# Shaping a nanobody against a Spiroplasma PTS subunit IIB

A phenylalanine projects from one helix of the target, PTS sugar transporter subunit IIB from an unclassified Spiroplasma, near an arginine and a serine-rich loop. A nanobody was modelled against this surface. All structures and binding effects below were computed, not measured.

Target sequence: MERKILLACSAGMSTSMVVNKMEKLAQQRNEKCEILALPASDAMDRLNEGWEIILLGPQVRFLETQFKQAAQKQGLDLPIAIIPFQDYAVADADKIFKLVEKTLVNFKK

Starting nanobody: QVQLQESGGGLVQAGGSLRLSCAASGTGFRIDSMGWYRQAPGKEREFVATIDDGGNTYYADSVKGRFTISRDNAKNTVYLQMNSLKPEDTAVYYCAVDAVFLPNLTEVREYWGQGTQVTVSS

In silico complex, binder last:
Amino acid sequence: MERKILLACSAGMSTSMVVNKMEKLAQQRNEKCEILALPASDAMDRLNEGWEIILLGPQVRFLETQFKQAAQKQGLDLPIAIIPFQDYAVADADKIFKLVEKTLVNFKK
Amino acid sequence: QVQLQESGGGLVQAGGSLRLSCAASGTGFRIDSMGWYRQAPGKEREFVATIDDGGNTYYADSVKGRFTISRDNAKNTVYLQMNSLKPEDTAVYYCAVDAVFLPNLTEVREYWGQGTQVTVSS
Repeated sequence: MERKILLACSAGMSTSMVVNKMEKLAQQRNEKCEILALPASDAMDRLNEGWEIILLGPQVRFLETQFKQAAQKQGLDLPIAIIPFQDYAVADADKIFKLVEKTLVNFKK
Repeated sequence: QVQLQESGGGLVQAGGSLRLSCAASGTGFRIDSMGWYRQAPGKEREFVATIDDGGNTYYADSVKGRFTISRDNAKNTVYLQMNSLKPEDTAVYYCAVDAVFLPNLTEVREYWGQGTQVTVSS
């Protein structure tokens, strides 16, 4: 299954570590995954590009309400999840993909 | 701009201890989280420890029980107490902070120090 993920973050080296680990794991699983990581302000301007889910890095967790409001204002049906600090810090791609799947399942309810 | 100054690295025998410090300086920001990463020769940079603005701490499994992270918010300084050091702890240790820029509170930037060498001899 192909995933299209927008990751809102601080756009630093720790974010590159997370994205690289996620892309490697998707490739190892033979799964197509498009991940775009942007600073939170840039991500806020690009919500309407067909993303399946918005992930918030823990550093920008305080912007969750603003992201929800921006998506709602545009009529977008976007699941939003905050990556737990431990998973982001160690760049645990498996747990992050599990968060994506859990969030998508819960969003349909 | 945020500037980071690490100190406290050096050479120590296995079983010894070191304490790293990293002071963040500059204006116009609040520090959200502070942490330490390390990179051994020929290896990828890896997470060591972080402490958030509420004082919650997070550690890599390889250092739990041996390393303790703490912060002094008045000095914008993070510390890493490294005990029971092993040769596999040998690396350049980097301080990393997430700065939130006060006027907008929507801009978060990650800053890294220059690194300090820690060498643990067997």

Numbering runs sequentially along each chain, not by an antibody scheme. Every replacement was made in the nanobody and judged against the current lead, the best design up to then.

## Step 1: Thr106 to Lys

Thr106 in CDR3 only grazed the target's Ala40, Ser41, Leu63 and Gln66. Lys was judged likely to be detrimental to binding, relative to the starting design. No reliable pose emerged, leaving the cause unclear.

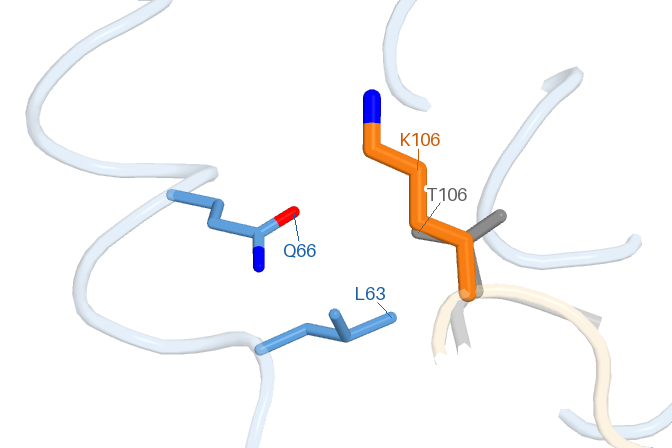
Thr106 to Lys beside the target's Leu63 and Gln66, with the old side chain gray, the new one orange and target residues blue. Throughout, dashed lines are the polar contacts of just the one model drawn; the description keeps to bonds found in a majority of the models.

## Step 2: Tyr58 to Val

Tyr58 in CDR2 rested against the target's Phe85 and Gln86. With Val, the predicted verdict was favorable, and this became the current lead. Val58 kept both contacts and added the target's Ala89, suggesting that a compact hydrophobic group sat closer to this helix than an aromatic ring could.

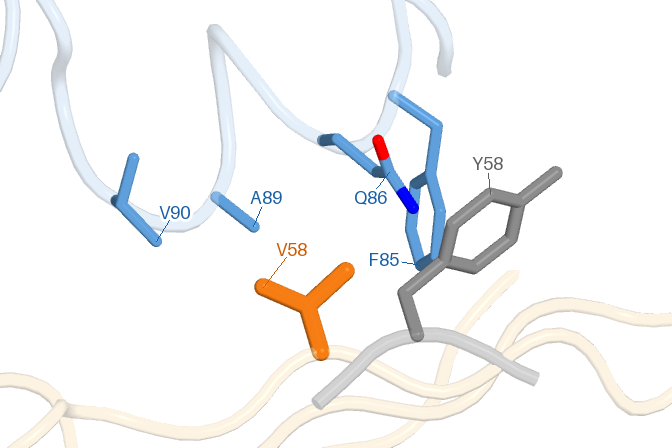
Tyr58 to Val with the target's Phe85, Gln86, Ala89 and Val90.

## Step 3: Asp98 to Lys

Asp98 in CDR3 hydrogen-bonded to the target's Ser10 and lay against its Gln59. Lys was predicted to make the nanobody bind worse. It still touched Gln59 but bonded to the target's Ser14 instead. A short hydrogen-bond acceptor probably suited Ser10 better than a long, positive donor.

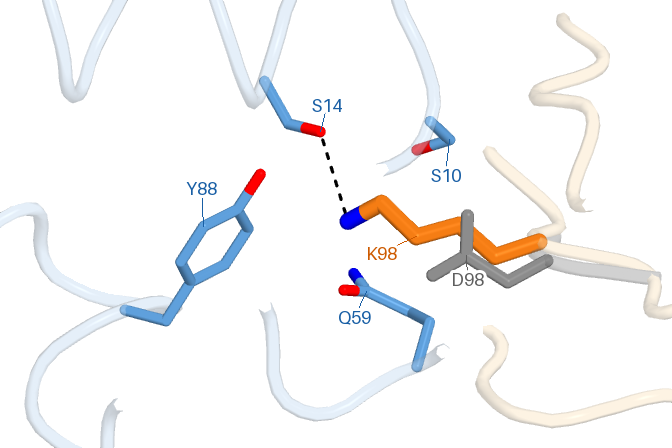
Asp98 to Lys with the target's Ser10, Ser14, Gln59 and Tyr88.

## Step 4: Asp32 to Ile and Asp52 to Asn

Asp32 in CDR1 formed a salt bridge with the target's Arg61, while Asp52 in CDR2 touched its Phe85. The computed result was improved binding, and both were carried forward. Ile32 gave up the bridge and settled against the target's Gln59. Asn52 stayed on Phe85, joined by the nanobody's Asn56. Neutral groups may have been cheaper to bury, though neither replacement could be credited alone.

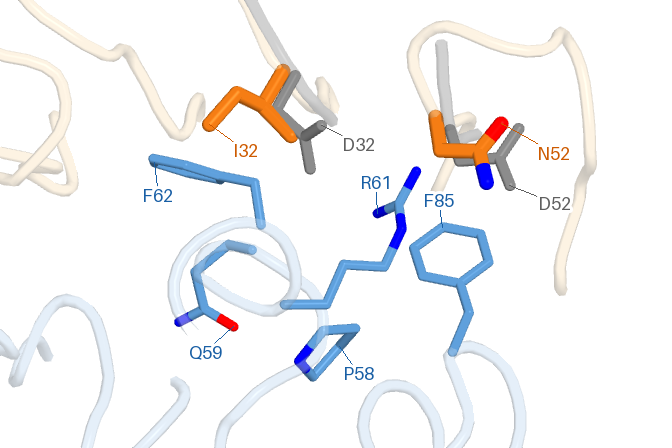
Asp32 to Ile and Asp52 to Asn with the target's Pro58, Gln59, Arg61, Phe62 and Phe85.

## Step 5: Val58 to Leu and Leu105 to Trp

Val58 contacted the target's Phe85, Gln86 and Ala89, and Leu105 in CDR3 brushed its Phe62 and Leu63. Relative to the current lead, the pair was predicted to be highly detrimental. The complex could not be modelled confidently. Both replacements added bulk, so either might have caused crowding.

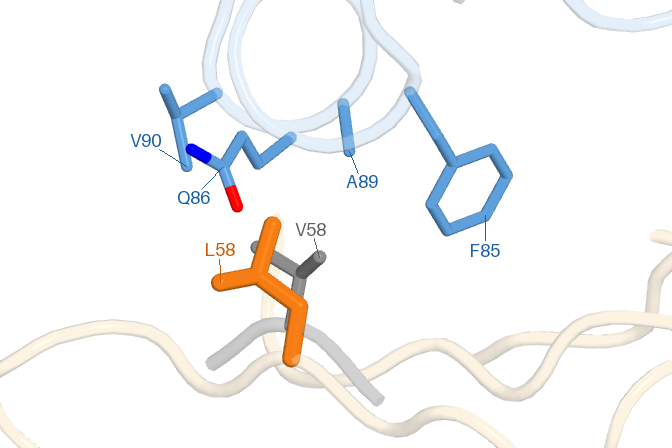
Val58 to Leu with the target's Phe85, Gln86, Ala89 and Val90.

## Step 6: Asn52 to Lys and Val100 to Leu

Asn52 lay against the target's Phe85, and Val100 in CDR3 just reached its Phe62. Here the computed verdict was strongly unfavorable. Lys52 stayed on Phe85 and Leu100 met Phe62 more fully, but the nanobody's Ile32 left the target's Gln59. A long, charged residue at 52 may have fitted poorly, although Leu100 could have contributed.

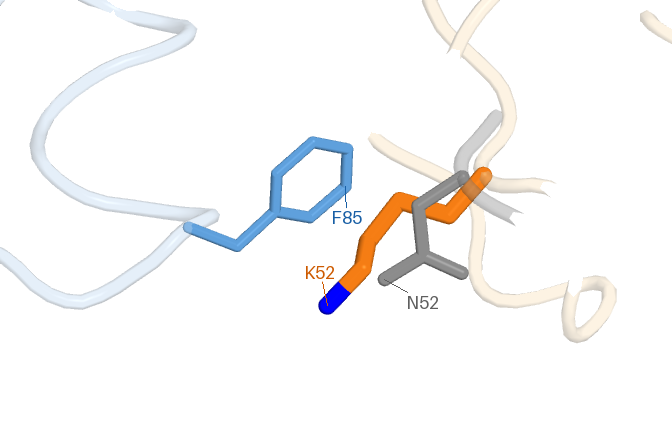
Asn52 to Lys beside the target's Phe85.

## Step 7: Ile51 to Phe and Asn52 to Arg

In CDR2, Ile51 skimmed the target's Phe85 and Asn52 pressed against it. These replacements were expected to make the nanobody bind far worse. Phe51 made no lasting target contact. Arg52 still touched Phe85 but brought a positive charge near the target's Arg61, so repulsion was a plausible contributor.

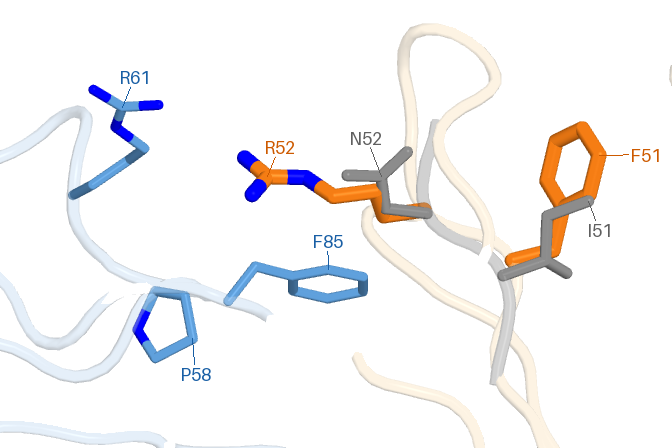
Asn52 to Arg and Ile51 to Phe with the target's Pro58, Arg61 and Phe85.

## Step 8: Asn56 to Ser and Glu110 to Ile

Asn56 in CDR2 touched the target's Phe85. Glu110 in CDR3 lay against the target's Gly12 and hydrogen-bonded to the backbone of its Met13 and Ser14, and to the Ser14 side chain. The prediction was much poorer binding, with no dependable pose. Ile cannot make those bonds, a likely cause, though Ser56 was not tested separately.

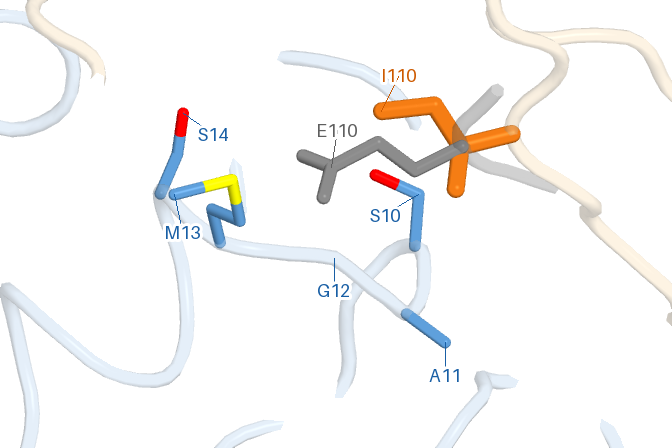
Glu110 to Ile with the target's Ser10, Ala11, Gly12, Met13 and Ser14.

## Step 9: Ile32 to Leu and Val58 to Ile

Ile32 rested on the target's Gln59, and Val58 on its Phe85, Gln86 and Ala89. The pair was judged likely to weaken binding relative to the current lead. Both new residues kept the same partners, while the nanobody's Asn56 lost Phe85. The contacts offered no clear explanation.

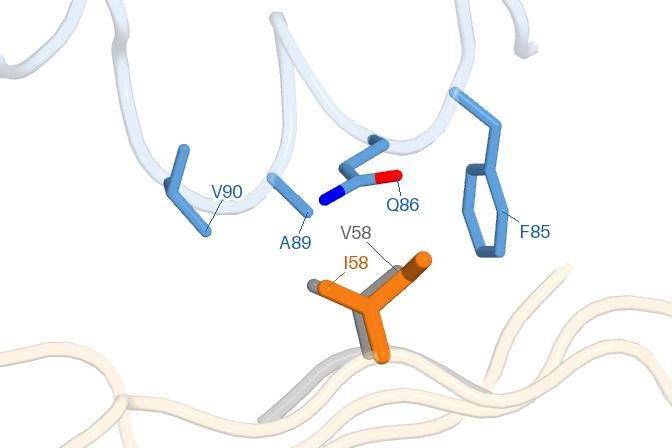
Val58 to Ile with the target's Phe85, Gln86, Ala89 and Val90.

## Step 10: Val58 to Ile and Glu110 to Asp

Val58 sat against the target's Phe85, Gln86 and Ala89, while Glu110 bonded to its Met13 and Ser14. For this pair, the modelled verdict was very unfavorable, and no trustworthy pose was found. Ile58 had allowed a pose in step 9, which pointed toward Asp110. Its carboxylate, held one carbon shorter, may not have reached the target's backbone.

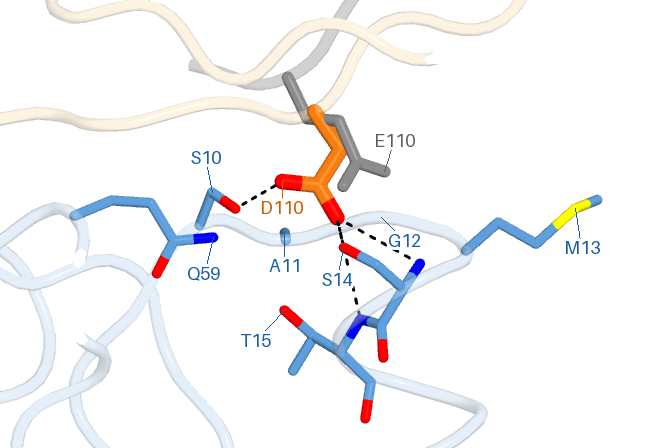
Glu110 to Asp with the target's Ser10, Ala11, Gly12, Met13, Ser14, Thr15 and Gln59.

## Step 11: Asn56 to Gln and Pro103 to Gly

Asn56 touched the target's Phe85, whereas Pro103 in CDR3 had no persistent target contact. The replacements were predicted to make the nanobody bind better, and both entered the current lead. Gln56 remained on Phe85 and Gly103 stayed clear of the target, but the nanobody's Thr106 now met the target's Ser41. A more flexible CDR3, the longer amide, or both may have helped.

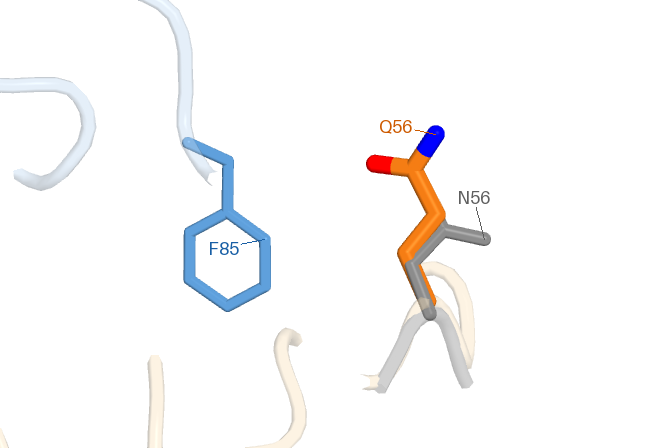
Asn56 to Gln beside the target's Phe85.

## Step 12: Asn52 to Leu

Asn52 still lay against the target's Phe85. The computed outcome for Leu was much poorer binding. Leu52 kept that contact, while the nanobody's Val108 lost the target's Gln59. Because Leu is uncharged, repulsion could not account for every loss at position 52. The site apparently preferred a small polar group.

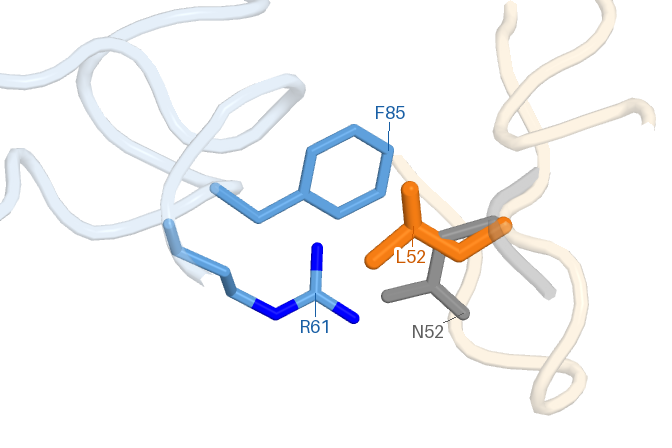
Asn52 to Leu with the target's Arg61 and Phe85.

## Step 13: Asn52 to Lys and Asp98 to Gln

Asn52 contacted the target's Phe85, and Asp98 its Ser10 and Gln59. The pair was expected to be very harmful to binding, relative to the current lead. Gln98 kept both partners and added a hydrogen bond to the target's Ser14. Lys52 stayed on Phe85 but approached the target's positive Arg61, making it the likelier cause, though neither was isolated.

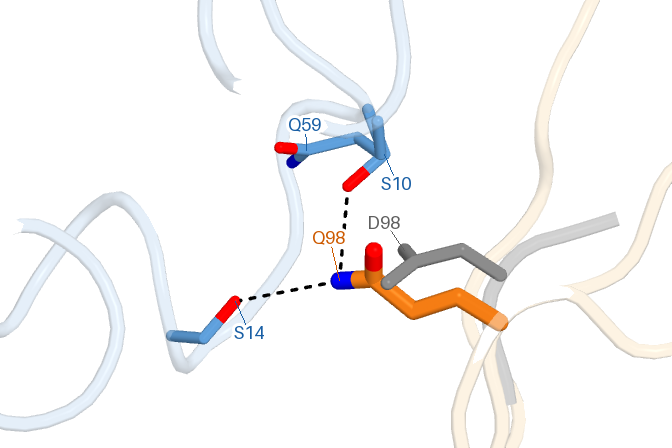
Asp98 to Gln with the target's Ser10, Ser14 and Gln59.

## Step 14: Ile51 to Leu and Thr106 to Leu

Ile51 lightly touched the target's Phe85, and Thr106 rested on its Ser41 and Leu63. The predicted verdict was roughly neutral, so the current lead stayed. Both leucines reproduced the old contacts, suggesting that these positions tolerated modest, uncharged changes.

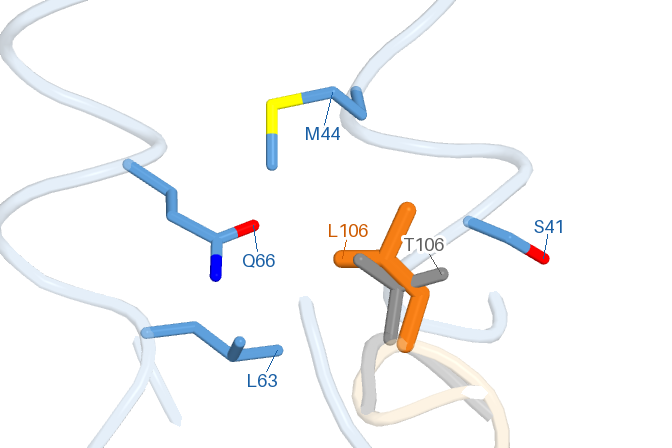
Thr106 to Leu with the target's Ser41, Met44, Leu63 and Gln66.

## Step 15: Asp98 to Arg

Asp98 hydrogen-bonded to the target's Ser10 and touched its Gln59. Arg was predicted to make the nanobody bind far worse, and it gave no convincing pose. As with Lys, a long, positive side chain probably fitted this loop poorly.

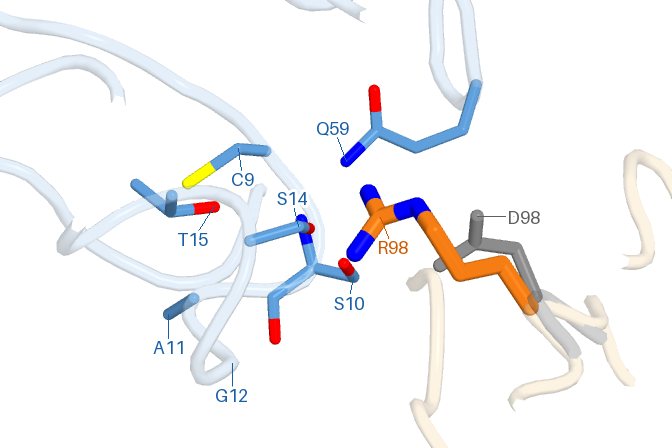
Asp98 to Arg, laid onto the earlier design's pose, with the target's Cys9, Ser10, Ala11, Gly12, Ser14, Thr15 and Gln59.

## Step 16: Asp98 to Arg and Arg109 to Ser

Asp98 engaged the target's Ser10 and Gln59, and Arg109 in CDR3 grazed that same serine. The calculation indicated much poorer binding, again without a reliable pose. Removing another positive charge from the loop did not rescue Arg98, suggesting a problem local to position 98.

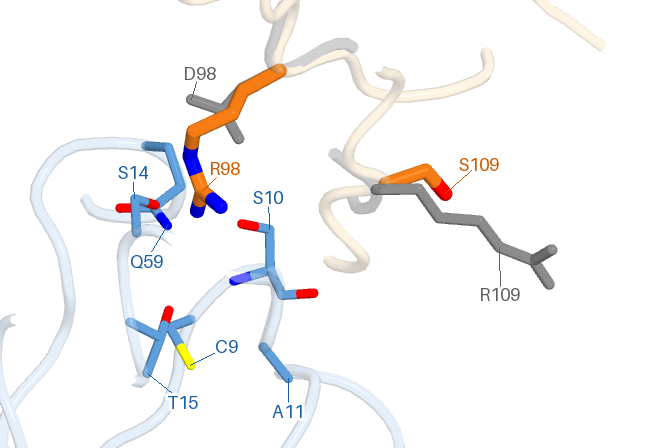
Asp98 to Arg and Arg109 to Ser, laid onto the earlier design's pose, with the target's Cys9, Ser10, Ala11, Ser14, Thr15 and Gln59.

## The final design

The best design came from step 11 and carried Ile32, Asn52, Gln56, Val58 and Gly103. It was predicted to bind far better than the starting nanobody, although its modelled interface was only moderately confident.

Final nanobody: QVQLQESGGGLVQAGGSLRLSCAASGTGFRIISMGWYRQAPGKEREFVATINDGGQTVYADSVKGRFTISRDNAKNTVYLQMNSLKPEDTAVYYCAVDAVFLGNLTEVREYWGQGTQVTVSS

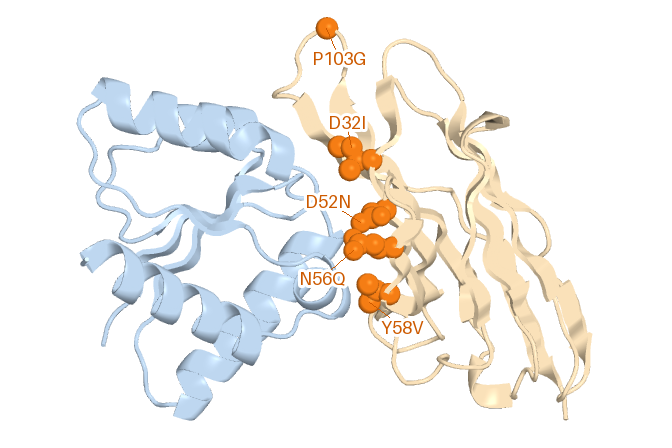
The final complex, with the target pale blue, the nanobody pale orange and side chains that differ from the start as orange spheres.

## What this target wants from a binder

Around the target's Phe85, the predictions favored a compact Val at nanobody position 58, a small polar Asn at 52 and an amide at 56. Near the target's Arg61, the nanobody's Asp53 supplied a salt bridge, while position 32 accepted a hydrophobic Ile against the target's Gln59.

At the serine-rich loop, they favored two acids of particular length, Asp98 for the target's Ser10 and Glu110 for its Met13 backbone and Ser14. Unchanged nanobody residues completed the interface, with Tyr37, Arg45 and Trp112 covering the target's Met13 and Met17, Phe47 its Ala89 and Val90, and Val108 its Gln59, Val60 and Phe62.

The predictions argued against Lys or Arg at nanobody position 98, Lys at 106, and Leu or Tyr at 52 and 58 respectively. On evidence from paired replacements only, they also disfavored positive charge at 52, Leu or Ile at 58, and shortening or removing the acid at 110.